Target: phosphopantetheine-binding protein from Kribbella flavida (possibly one domain of it): MEHLQQTWPDAFEETVRSLLPAYPAQQPLPPDASFRSVGLDSLGIMTLVMRLQQRFAVRFPPAVVAIANFETPAAAWRTVSAALDDNS

Starting nanobody, numbered sequentially along the chain: DVQLQESGGGSVQAGGSLTLSCTASGLVSNIILMGWYRQAPGKERELIATINIYGTTAYKDSVQGRFIITRDNTGDNTKSTVTLQMNRLKPEDTAVYYCNTLNKRTLSETWGQGTRVTVSS

Computed backbone of the complex, before any changes:
């Protein structure tokens, strides 16, 4: 039952899952669930921010680096996607 | 709907240099990210360098300062080329190196077939 259109690229999925080794591999990442509900604390979210910057070759401005912008998988992907489109 | 062609691999003595090239053709206007991965025998594929459409780069710590990823900014809108200049090569850099692209519209990745790099001590 795979979609032709993905919510986020495999590169994003792999990056997130690298910080969730106890999360079941066959269970989908819920787009709107808090990362805390799947086992990622505040320090883990900051690590995620650093790994996303490396994987996608982006730099988040300080105003963008807020836990709310990275609180769920969907929010984190929207933040990365916006940075990939931004020429500033 | 992009095709990738890698080149520049080969054998070199430790301390030497190689330049890898990856040219994307087809619908290159949808590419937002290009990068290089490598896979040594018996190991997982690892990301080593990425570059976005604005020229921002990121590197794995073990290659930082030795490897340089660049984009070719020529006027040819039908192709997109990145290079990986690899300096001060070490035997542990021996691997198959893969070029990778990310399509902004489909969110899909395209992979090259790989080019082998061997660094002898």
């Amino acid at each position: 039952m795979e979609h032709l259109q993905q919510t986020w690229p495999d590169a994003f999925e792999e990056t997130v899952r690298s910080l969730l080794p106890a999360y079941p591999a066959q269970q989908p990442l819920p787009p709107d669930a808090s990362f805390r509900s799947v086992g990622l604390d505040s320090l883990g979210i900051m690590t995620l921010v650093m790994r996303l910057q490396q994987r996608f070759a982006v730099r988040f401005p300080p105003a963008v680096v807020a836990i709310a912008n990275f609180e769920t998988p969907a929010a984190a992907w929207r933040t990365v996607s916006a940075a990939l489109d931004d020429n500033s | 709907d992009v095709q990738l062609q890698e080149s520049g691999g080969g054998s070199v003595q430790a301390g030497g240099s190689l330049t890898l090239s990856c040219t994307a053709s087809g619908l290159v206007s949808n590419i937002i990210l290009m990068g290089w991965y490598r896979q040594a025998p018996g190991k997982e594929r690892e990301l080593i360098a990425t570059i976005n459409i604005y020229g921002t780069t990121a590197y794995k710590d073990s290659v930082q300062g030795r490897f340089i990823i660049t984009r070719d900014n020529t006027g040819d809108n039908t192709k997109s080329t990145v290079t990986l200049q690899m300096n001060r090569l070490k035997p542990e850099d021996t691997a198959v190196y893969y070029c990778n692209t990310l399509n902004k519209r489909t969110l899909s990745e395209t992979w090259g077939q790989g080019t082998r790099v061997t660094v002898s001590s």

All structures and outcomes below came from computation, and none was measured in an experiment.

## Step 1

The binder edits N52T and L102M came out far behind the starting design in the prediction. N52, in CDR2, had hydrogen-bonded to the backbone of target A57, while L102, in CDR3, had rested against target P9 and F56. The variant could not be placed reliably on the target. A shorter threonine may have fallen short of that backbone, but the edits were not separated. The starting design remained the parent.

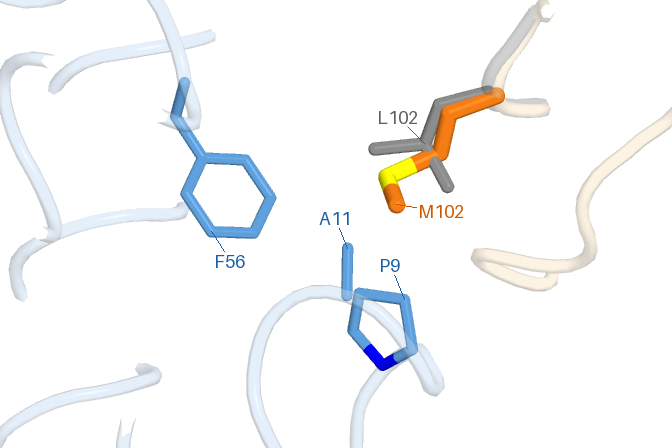
L102M overlaid on the parent's pose near target P9, A11 and F56, with the old side chain gray, the new one orange and target residues blue. The close-ups each come from a single predicted structure, whose polar contacts are dashed; the discussion ignores those that don't recur across predictions.

## Step 2

With Y54K and Y59I, both in CDR2, the design came out ahead in the prediction. Y54 had hydrogen-bonded to the backbone of target D85 and lain along D85 to N87. Lysine bonded to the backbone of target D86 instead and reached S88, and its positive charge may have suited this acidic tail. Position 59 kept its hydrogen bond to target Q54, which used the binder's backbone. Both edits were carried forward.

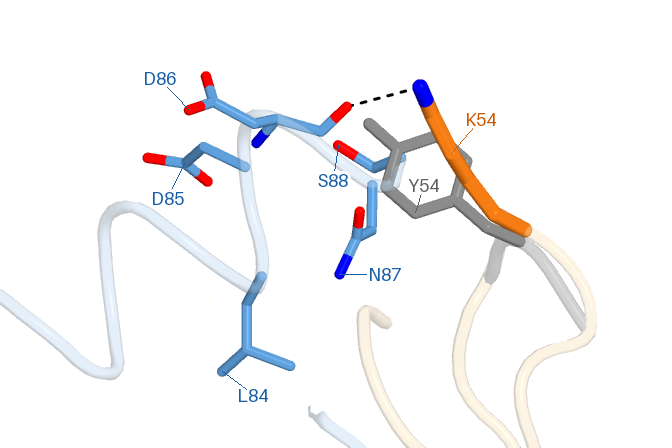
Y54K beside target residues L84 to S88.

## Step 3

N52S, T57G and E109D together fell far behind the parent in the prediction. In the parent, N52 had bonded to and packed against target A57, T57 had only grazed the target, and E109 in CDR3 had bonded to the backbone of target A11. No dependable pose emerged. Shortening two hydrogen-bonding side chains could have put their partners out of reach, and the parent was kept.

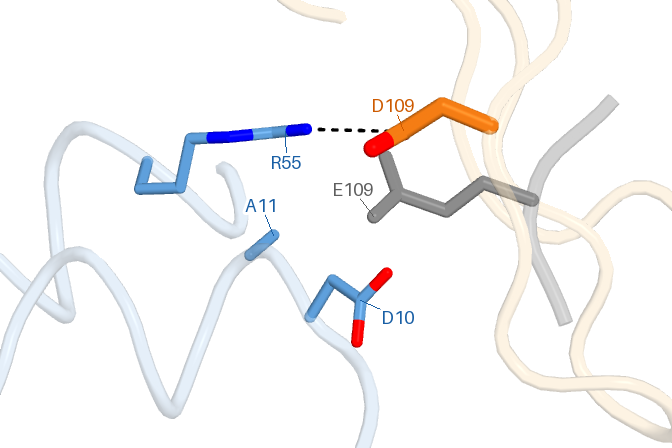
E109D with target D10, A11 and R55.

## Step 4

The prediction put I53T with L107R behind the parent. Binder position 53 went from brushing target N87 to having no consistent contact. In CDR3, L107 had covered target W8, P9 and W77, and arginine kept only the last two. Binder K54 also stopped packing against target D86. A charged side chain probably suited the nonpolar rings less well than leucine, and neither edit was retained.

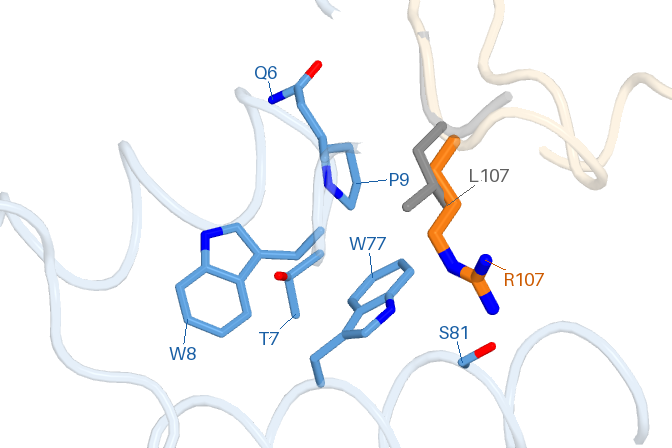
L107R among target Q6 to P9, W77 and S81.

## Step 5

K54Y, A58T and I59Y came out behind in the prediction. Restoring tyrosine at 54 removed the hydrogen bond to target D86 and the contact with S88. T58 added a bond to the backbone of target Q54, and position 59 bonded as before, but binder E109 lost its bond to target A11. The result was consistent with a preference for lysine at 54, without isolating it. The parent stood.

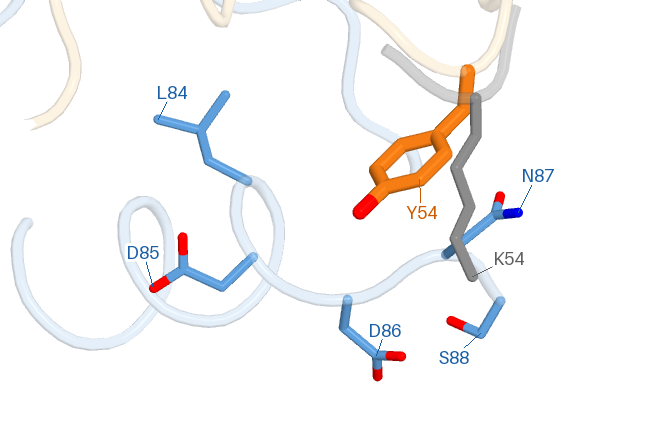
K54Y along the target's tail, L84 to S88.

## Step 6

Combining T50H and N52Y left the design far behind in the prediction. Binder T50 and N52 had hydrogen-bonded to the backbone of target Q54 and A57, respectively. The variant had no trustworthy pose, perhaps because two rings crowded a place where small side chains had approached the target's main chain closely. It was dropped.

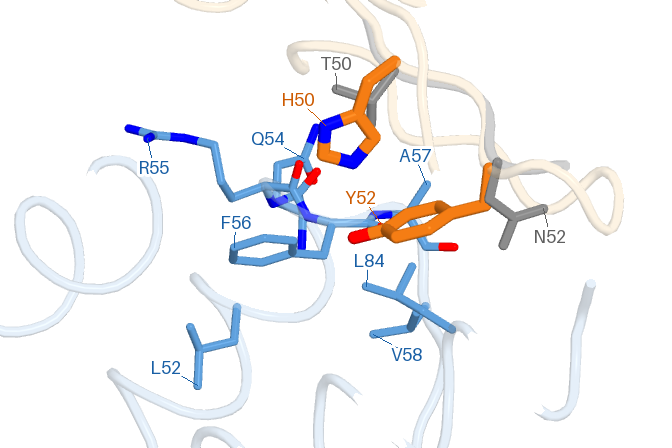
N52Y and T50H overlaid on the parent's pose, with target Q54 to V58 and L84.

## Step 7

The CDR3 pair L102F and L107Y ranked far behind the parent in the prediction. The two leucines had covered target P9 and F56, and W8, P9 and W77, respectively. Aromatic rings can pack well on such residues, yet the binding pose became uncertain, suggesting too much bulk or the wrong shape at one or both sites. Both leucines stayed.

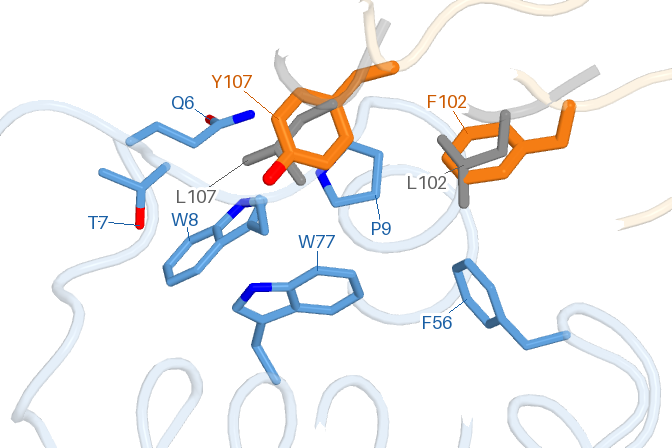
L107Y and L102F near target W8, P9, F56 and W77.

## Step 8

L33T, I59Y and S108R moved the design ahead in the prediction. In CDR1, T33 kept leucine's contact with target F56 and added a hydrogen bond to target R55, something leucine's side chain could not offer. Y59 kept the backbone bond to target Q54, and position 108 had no lasting contact before or after.

Elsewhere, binder T50 gained packing on target A57 and K54 bonded to the backbone of target A83, while E109 lost its bond to target A11. T33 offered the most direct explanation, though it was not tested alone. All three edits entered the parent.

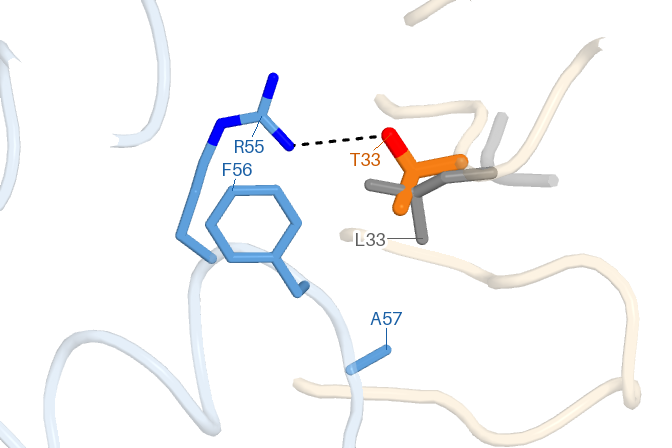
L33T next to target R55, F56 and A57.

## Step 9

For I32A with E109Y, the prediction came out far behind the parent. I32, in CDR1, had only skimmed target L84. E109 had packed on target A11 and formed a salt bridge with R55, despite lying near the like-charged target E14. The variant found no reliable pose, plausibly because tyrosine could not supply the charge pairing. The parent was unchanged.

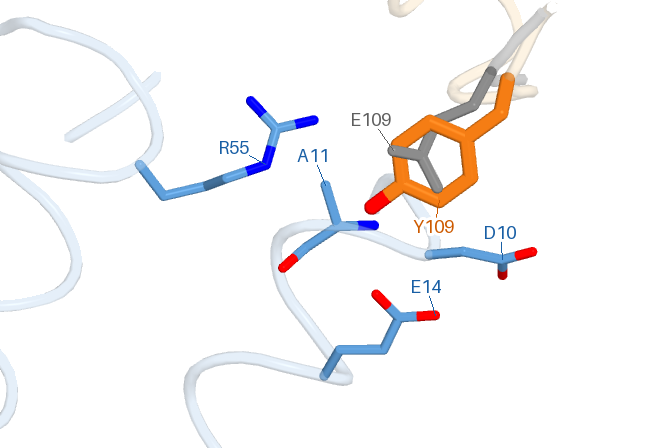
E109Y overlaid on the parent's pose beside target D10, A11, E14 and R55.

## Step 10

I32V and E109D came out behind in the prediction. V32 packed on target L84. D109 kept the salt bridge to target R55 and was no longer close to E14, but lost the contact with A11. Binder T33 and K54 also lost their hydrogen bonds to target R55 and A83, and binder A58 left target A57. Keeping the charge was not enough in this pair, so glutamate's extra reach may have mattered. Neither edit was kept.

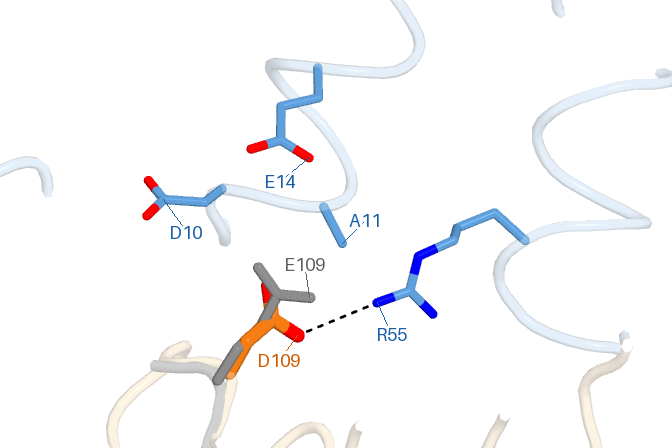
E109D facing target R55, with D10, A11 and E14.

## Step 11

The prediction placed A58P with N100E far behind the parent. P58 touched target Q54 and A57 as alanine had, and in CDR3, E100 turned asparagine's hydrogen bond with target R55 into a salt bridge. However, binder T33 lost its bond to R55, T50 its packing on target A57, and K54 its bond to target A83. Proline may have distorted CDR2, or a second acid may have disturbed the arrangement around R55. The variant was set aside.

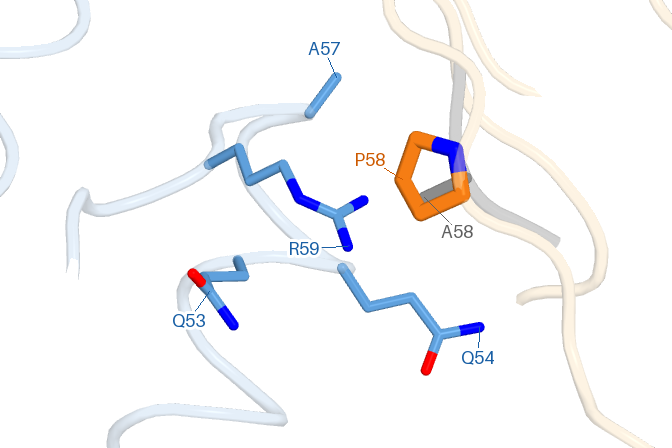
A58P with target Q53, Q54, A57 and R59.

## Step 12

L107I plus E109L finished far behind in the prediction. L107 had lain against target W8 and P9, and E109 had paired with target R55. No convincing pose remained. Leucine at 109 removed the negative charge, and isoleucine's earlier branching may have fitted poorly at 107. The parent carried on.

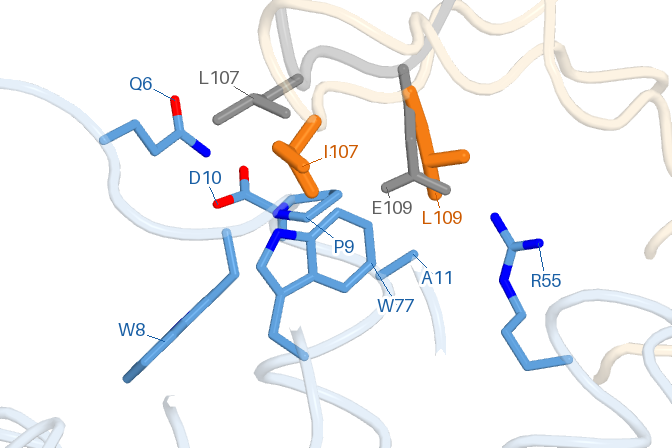
L107I and E109L overlaid on the parent's pose near target W8, P9, A11, R55 and W77.

## Step 13

The CDR2 edits T56G and A58S came out ahead in the prediction. Glycine reduced position 56's packing on target A57 to a light touch, S58 kept alanine's contacts with target Q54 and A57, and binder K54 gained contact with target L84. These small shifts did not clearly explain the gain, although glycine may have let the loop settle more easily. Both edits were adopted.

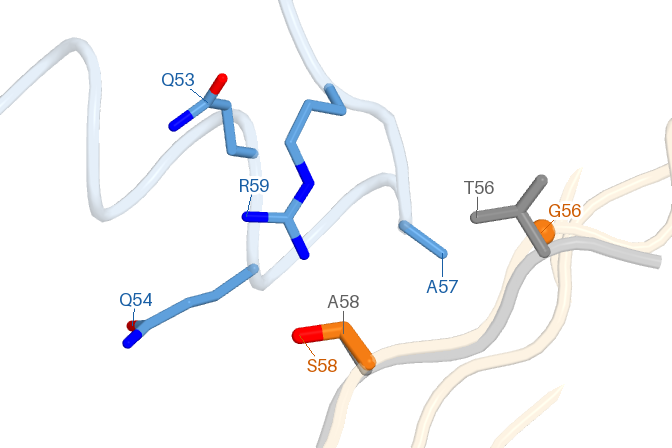
A58S and T56G near target Q53, Q54, A57 and R59.

## Step 14

N52D, L102N and E109P dropped the design far behind in the prediction. N52 had bonded to the backbone of target F56 and A57, L102 had packed on target P9, A11 and F56, and E109 had held the salt bridge to target R55. The variant could not be positioned with confidence. It gave up a hydrogen-bond donor, a nonpolar side chain and a charge pair at once, and any of these losses could have been responsible. The parent was retained.

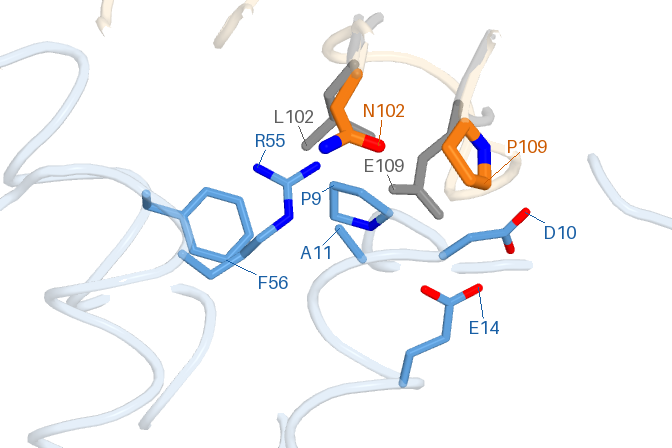
L102N and E109P overlaid on the parent's pose among target P9 to A11, E14, R55 and F56.

## Step 15

With T50I and L102V, the prediction came out ahead of the parent. T50 had by then only packed on target A57, and isoleucine extended that contact to R55. The smaller V102 kept target P9 and A11 but let go of F56, and binder T33 lost its bond to R55. Added nonpolar packing at 50 may have outweighed those losses. This variant became the parent.

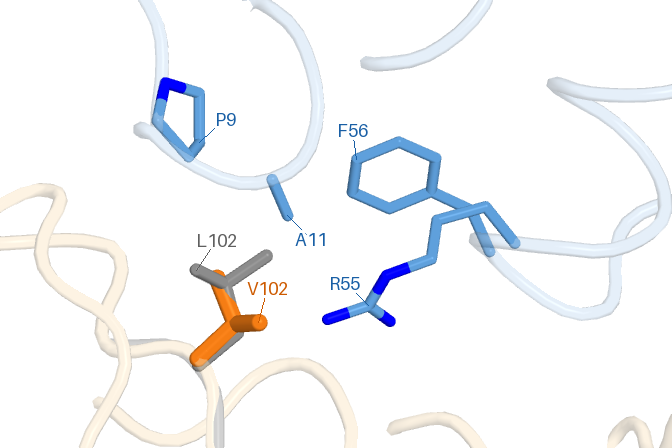
L102V with target P9, A11, R55 and F56.

## Step 16

I50L and G56A came out far behind in the prediction. L50 kept the contact with target R55 but lost A57, which binder A56 only brushed, as glycine had. Binder I32 gained packing on target F56, while S58 lost it on target Q54. These modest changes did not fully account for so large a drop. Isoleucine's shape or glycine's backbone freedom may have mattered, and both were kept.

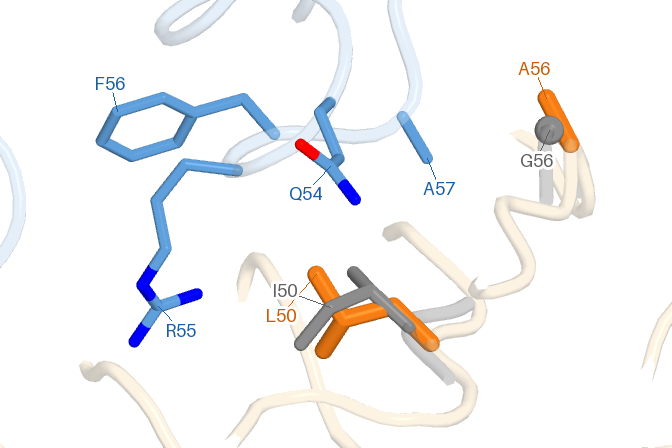
I50L and G56A beside target Q54 to A57.

## The final design and what the target favored

The best design overall came from step 15. It carried L33T, T50I, Y54K, T56G, A58S, L102V and S108R, and came out far ahead of the start in the prediction, with a confidently modelled interface.

Final sequence: DVQLQESGGGSVQAGGSLTLSCTASGLVSNIITMGWYRQAPGKERELIAIINIKGGTSYKDSVQGRFIITRDNTGDNTKSTVTLQMNRLKPEDTAVYYCNTVNKRTLRETWGQGTRVTVSS

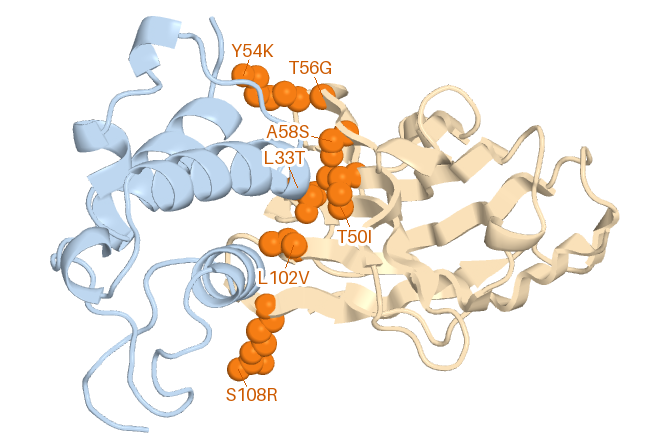
The final complex, with the target pale blue, the binder pale orange and side chains that differ from the start shown as orange spheres.

Every step combined edits, so preferences at single positions remained inferences. The predictions favored surrounding target R55 with binder Y37 and N100 as hydrogen-bond partners, E109 as a salt-bridge partner, and L47 and I50 for packing. Along the backbone of target Q54 to A57, they favored small polar side chains, N52 and S58, with glycine at 56. On the target's nonpolar surfaces they favored moderate size: L107 over Q6 to P9, V102 on P9 and A11, and T33 on F56. Lysine at 54 was favored near target L84 and the acidic tail.

The predictions argued against replacing binder N52, L107 or E109, since every variant that did so came out behind. They also disfavored combinations that brought rings to 50, 52, 102 or 107, proline at 58 with an extra acid at 100, or leucine at 50 with alanine at 56.